Minibinder variants against an Aeromonas GIY-YIG nuclease family protein

Target, a GIY-YIG nuclease family protein from Aeromonas (possibly a single domain of it): MNNYIYIMVVVDPSTSEPLYLKVGKTTNLKNRLQTLHNNSIYNFELVKSWVSSSEKQIHNAEQYIHKNFKRVYNEDIIMNIYQGQNEIHDFDNLEKINDFLNRTFGVIWSENHDCITPKRKTIRTPCISTIQQRLSMYRYNECKVMLNH

Starting minibinder: QRPTVLSVRIISRDSSGRPDLVFARFRDPDGRLINVSIDPAPRAALVNGARARAEQLSPDRIRVTYRDPDTGEIQQVTVDLRLNQ

A model of the two together, with the target as the first chain:
Amino acid sequence: MNNYIYIMVVVDPSTSEPLYLKVGKTTNLKNRLQTLHNNSIYNFELVKSWVSSSEKQIHNAEQYIHKNFKRVYNEDIIMNIYQGQNEIHDFDNLEKINDFLNRTFGVIWSENHDCITPKRKTIRTPCISTIQQRLSMYRYNECKVMLNH
Amino acid sequence: QRPTVLSVRIISRDSSGRPDLVFARFRDPDGRLINVSIDPAPRAALVNGARARAEQLSPDRIRVTYRDPDTGEIQQVTVDLRLNQ
């Protein structure tokens, strides 16, 4: 069974600007892309993926990336990304993350011939109260950090 | 009509200094923006995350051939590594 670790750019569909990176793992890149698009107003575009038969190696690499490269979590992400919102990284980390994954899995690109960005997207937006709760908790935590300085 | 290059970035290099990931942005003649990722030892390319073909034309120039998802037509862009930053 093939296990993939991937780098995607998160793209604002109105401007086509690359905003963030999404790093994650899956056994099916096509299904993962469709799920991400169904749960965000942003598009996700594959940049590179690596393959391994070792689920453990893929999992450990994903954990290392999320621990060692600062994740981004802000109101824009809360408002616009409804699955995988905890796996977002600054776009400027692309080189460092690529270098780590190349050292771990080699420089050979894995590919999925059916891995394309979906043309039509159905968005499964959480209810407004869920989004408002996430925003309120985020803002509370930001205020708490400021008061402790 | 030809796509207009917006940016070319060499994201990383291997231990010999050779580029091993390039990210480029273009505007097509219809005004749409495209994001291109390339392994310059032309084994793979992605255009807006979709599989494309890459061909090394010279040490600094890579031709990427892809299918326009809206028209179905085969399109090409040329990534010139001399435009890096």

All structures and effects on binding described here are computed, not measured.

1. L21V is predicted to be very harmful relative to the starting design. Binder L21, on strand 2, rests against target V47, N98 and W109, whereas the variant cannot be placed on the target with confidence. Valine is still hydrophobic, but it is shorter and branches near the backbone, so it may not reach these residues. Leucine stays.

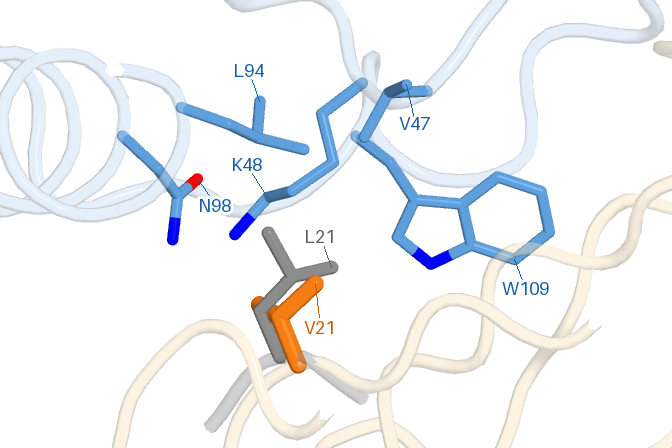
L21V near target V47, N98 and W109, with the old side chain in gray, the new one in orange and target residues in blue. The close-ups each come from a single predicted structure, whose polar contacts are dashed; some don't hold up in repeat predictions, and the text doesn't count them.

2. D20E is expected to give a stronger binder. On binder strand 2, D20 only grazes target K48, N98, N102, V107 and W109. E20 forms a salt bridge with K48, hydrogen-bonds to N98, N102 and W109, and lies against V107. The charge is unchanged, so the extra methylene probably brings the carboxylate within reach of these partners. This variant becomes the best design so far.

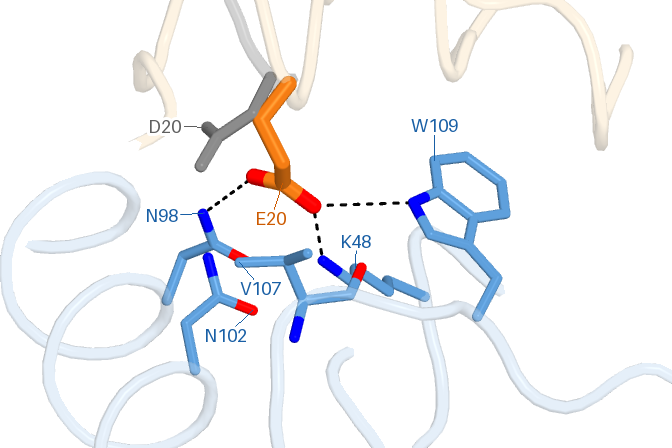
D20E with target K48, N98, N102, V107 and W109.

3. With I11W, a much weaker binder is expected than the best design so far. Binder I11, on strand 1, sits against L94 and E95 of a target helix. The variant has no reliable binding mode, perhaps because the indole is too bulky for the space beside that helix. I11 is retained.

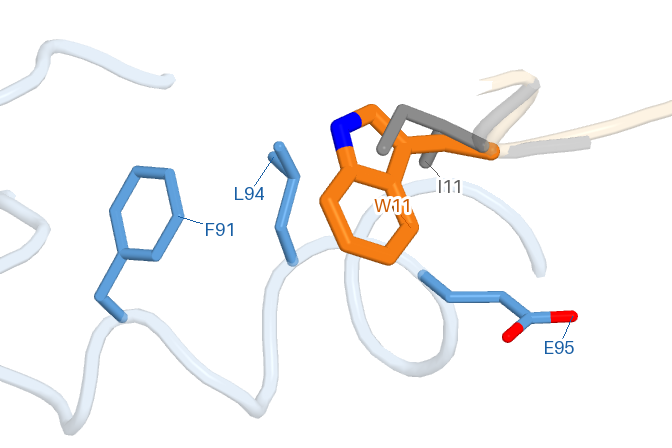
I11W laid onto the earlier design's pose, beside target F91, L94 and E95.

4. L33E/R43A is predicted to do great harm and is dropped. Binder L33, on strand 3, leans on target loop residue S16, while R43, on strand 4, hardly reaches target I108. No dependable complex emerges. A glutamate at 33 might be repelled by target E17, but the two substitutions cannot be judged separately.

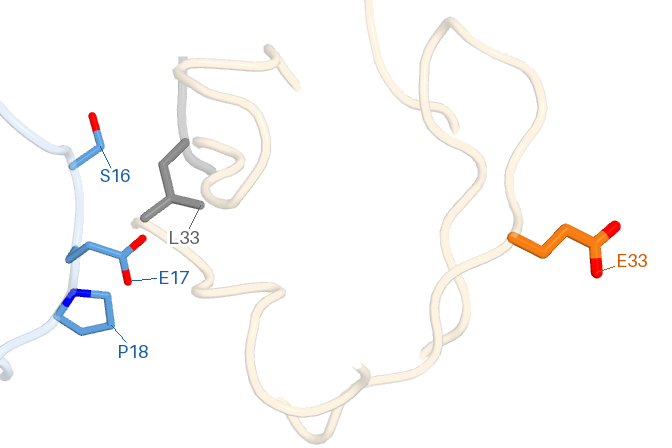
L33E laid onto the earlier design's pose, near target S16, E17 and P18.

5. The pair S12Y/E20F is expected to weaken binding sharply. Binder S12, on strand 1, hydrogen-bonds to target N98, as does E20, which also holds the salt bridge to target K48. With large aromatic rings at both positions, the binder's placement becomes uncertain. Phenylalanine cannot supply the polar bonds of E20, though this variant does not show which substitution matters more. Neither is kept.

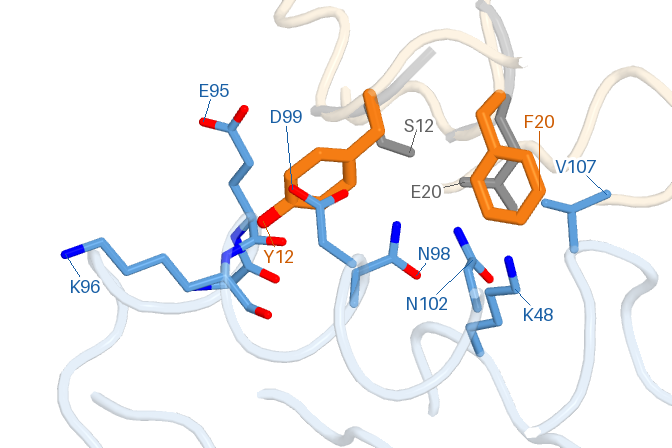
S12Y/E20F laid onto the earlier design's pose, with target K48, N98, D99 and N102.

6. L21H is predicted to be highly harmful. It replaces the binder leucine that contacts target V47, N98 and W109 with a flat, polar ring, and no trustworthy complex results. Together with the valine result, this suggests that the site depends on leucine's shape and probably its nonpolar character. L21 remains.

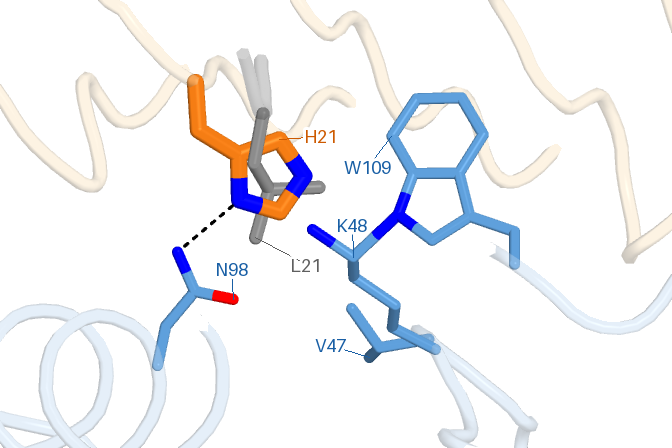
L21H among target V47, K48, N98 and W109.

7. A far weaker binder is expected from N35W. Binder N35, on strand 3, hydrogen-bonds to E45 on a target strand, while the variant finds no convincing position on the target. Tryptophan probably forfeits that bond and crowds the neighbouring surface. The asparagine is kept.

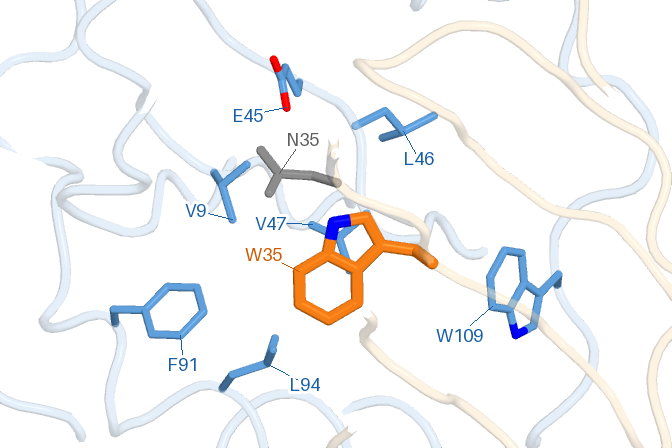
N35W laid onto the earlier design's pose, near target V9, E45, V47 and F91.

8. S12Y alone is predicted to be severely harmful and is set aside. The hydrogen bond from binder S12 to target N98 gives way to an uncertain complex, even with E20 intact. Tyrosine also has a hydroxyl, but carries it much farther out, on a ring that may not fit against the helix. This substitution could account for the outcome of variant 5, leaving the effect of E20F itself unknown.

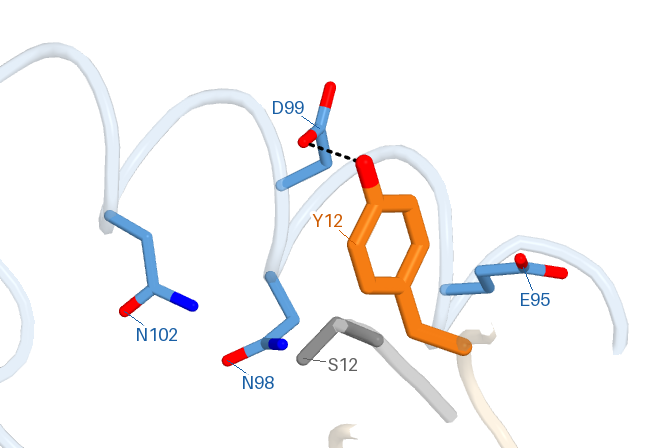
S12Y beside target E95, N98, D99 and N102.

9. L21V, now made in the design carrying E20, is again expected to give a much weaker binder. Binder L21 still touches target V47, N98 and W109, and valine again leaves the binding mode unresolved. The added polar bonds next door apparently cannot make up for the shorter side chain. The best design so far is unchanged.

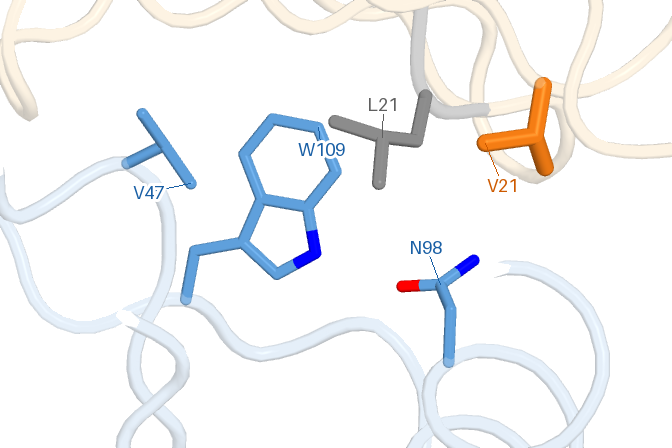
L21V with target V47, N98 and W109.

10. N48G/A50S is predicted to be helpful. In a binder loop, G48 gives up the asparagine's contact with target E45 but keeps the backbone hydrogen bond to target T117. On strand 5, A50 only brushes target C115, I116 and T117, whereas S50 hydrogen-bonds to the T117 backbone. Elsewhere, binder L33 trades its packing against target S16 for a backbone hydrogen bond to it. The new hydroxyl and a more flexible loop may both contribute, but neither is tested alone. Both substitutions join D20E in the best design so far.

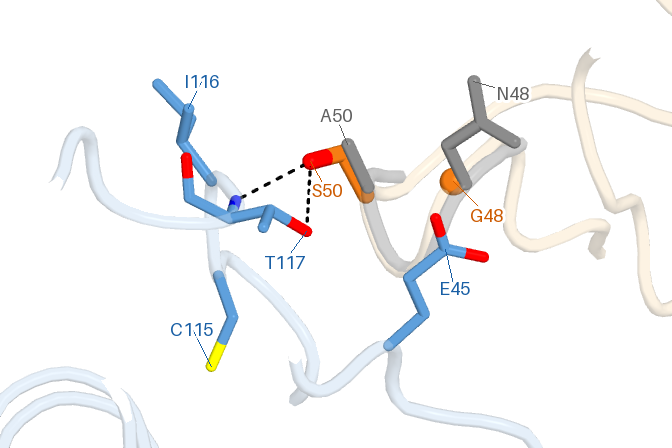
N48G/A50S with target E45, C115, I116 and T117.

11. I38V is predicted to be very harmful. Binder I38, on strand 3, makes only marginal contact with target W109, yet removing one methyl group leaves no credible complex. The contacts do not explain so large an effect. Isoleucine stays.

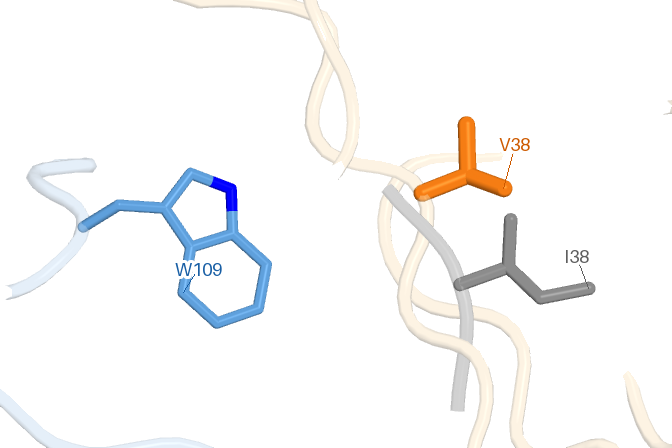
I38V near target W109.

12. For N35S, the expectation is a much weaker binder. In the best design so far, binder N35 hydrogen-bonds to both the backbone of target S16 and target E45. The serine variant cannot be docked reliably, possibly because its short side chain does not span these partners. With a larger and a smaller residue both faring badly, the amide's length and bonding pattern seem to matter. N35 is retained.

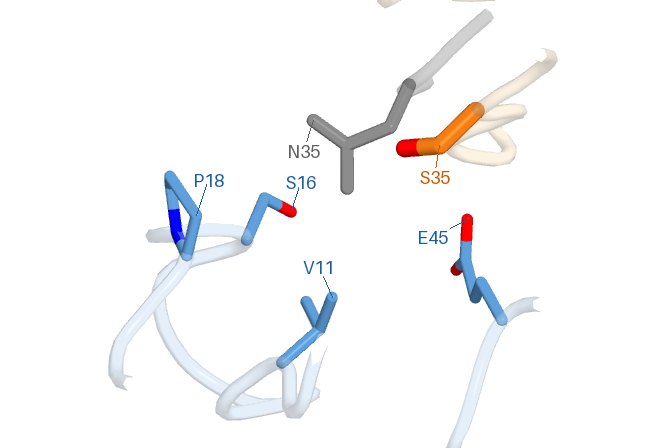
N35S with target V11, S16, P18 and E45.

13. L21A is predicted to cause great harm and is not carried forward. Binder L21 here lies against target N98 and W109, and with alanine the position of the binder is in doubt. A lone methyl group probably leaves a gap, consistent with the need for leucine's reach and shape suggested by valine and histidine.

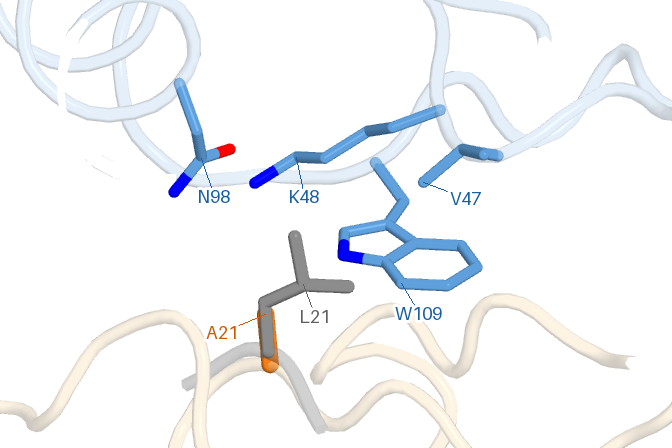
L21A laid onto the earlier design's pose, near target V47, K48, N98 and W109.

14. L46H is expected to make a much stronger binder. On binder strand 4, the leucine contacts target L46, V47 and W109. The histidine keeps the contact with target L46, loses the other packing and hydrogen-bonds to the backbone of target V47. Meanwhile, binder S12 gains a hydrogen bond to target D99, and binder L21 shifts from target W109 to L94. The ring may suit this strand because it can both pack and satisfy a backbone polar group, and the adjustments at the helix may add to the gain. This is the new best design so far.

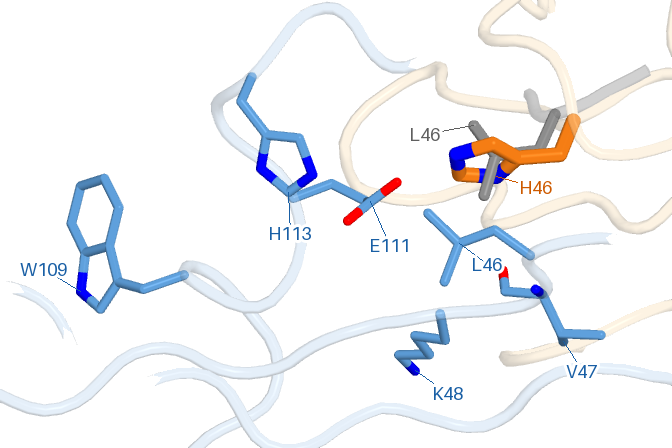
L46H with target L46, V47, K48 and W109.

15. L21V/S50L is predicted to be strongly harmful. Binder L21 now contacts target V47, L94 and N98, while S50 rests on target I116 and hydrogen-bonds to the T117 backbone. The variant yields no well-defined complex. Leucine at 50 cannot make that side-chain bond, but L21V was very harmful by itself in earlier designs, so the cost of S50L is unknown. Both are discarded.

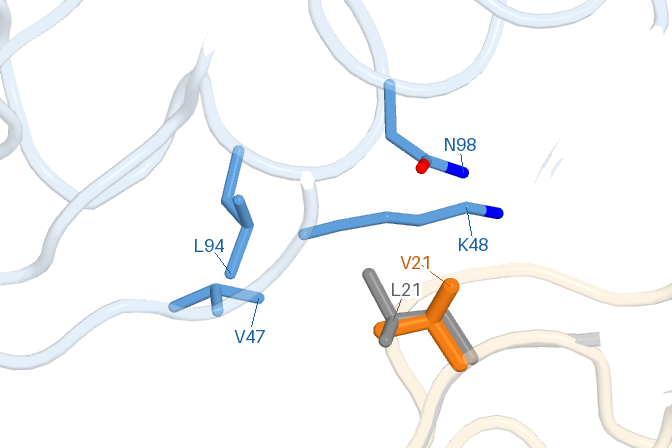
L21V beside target V47, K48, L94 and N98.

16. D39H is predicted to be harmless, with no clear gain. Binder D39, on strand 3, lies against target K48. H39 keeps that contact, adds one with target W109 and hydrogen-bonds to the backbone of target V47. However, binder S37 loses its own bond to that backbone, S12 loses its bond to target D99, and L21 leaves target L94. Gains and losses appear to cancel, and D39 stays.

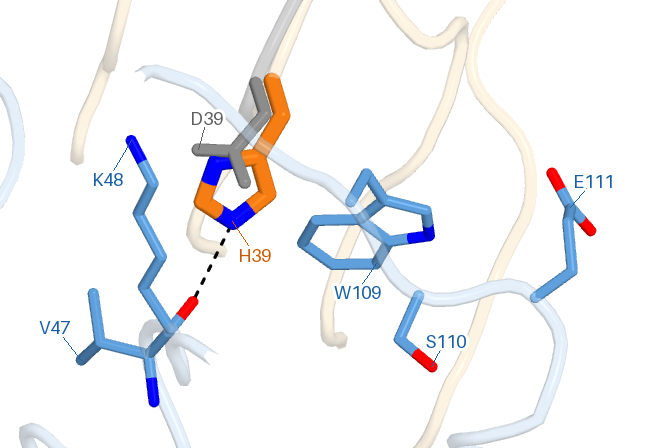
D39H with target V47, K48 and W109.

The best design overall is variant 14, carrying D20E/L46H/N48G/A50S. It has a confidently modelled interface and is expected to be a much stronger binder than the starting design.

Final sequence: QRPTVLSVRIISRDSSGRPELVFARFRDPDGRLINVSIDPAPRAAHVGGSRARAEQLSPDRIRVTYRDPDTGEIQQVTVDLRLNQ

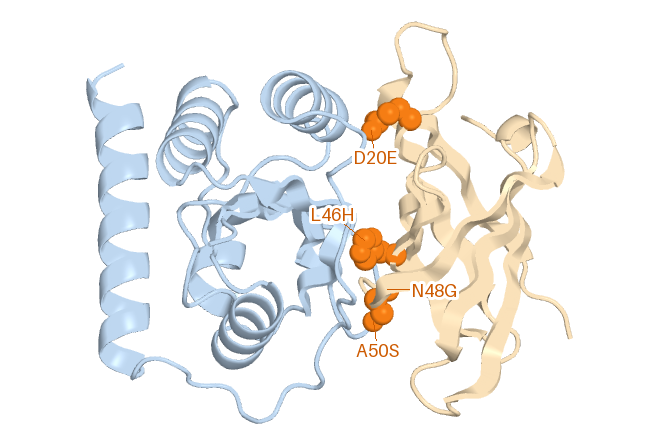
The whole final complex, with the target in pale blue, the binder in pale orange and side chains that differ from the start as orange spheres.

Against this target, the predictions favor closely fitted hydrophobic residues surrounded by polar side chains of the right length. At the target helix, they favor binder I11 against L94 and E95, a small S12 bonding to N98 and D99, and L21 contacting L94, N98 and nearby V47. Position 20 does better with glutamate than aspartate, reaching target K48, N98 and N102.

Along the target strand from E45 to K48, the predictions favor hydrogen-bonding residues: asparagine at binder position 35, which links target E45 and S16, and histidine at 46, which bonds to the V47 backbone. Position 39 accepts aspartate or histidine. At the target loop around T117, binder G48 and S50 are favored as a pair. Binder R9, F23, R25, S37 and R51 also contact the target in the final model but were never varied.

The predictions argue against tryptophan at binder position 11, tyrosine at 12, valine, alanine or histidine at 21, and tryptophan or serine at 35. They also disfavor the L33E/R43A combination and valine at 38, even though I38 scarcely meets the target.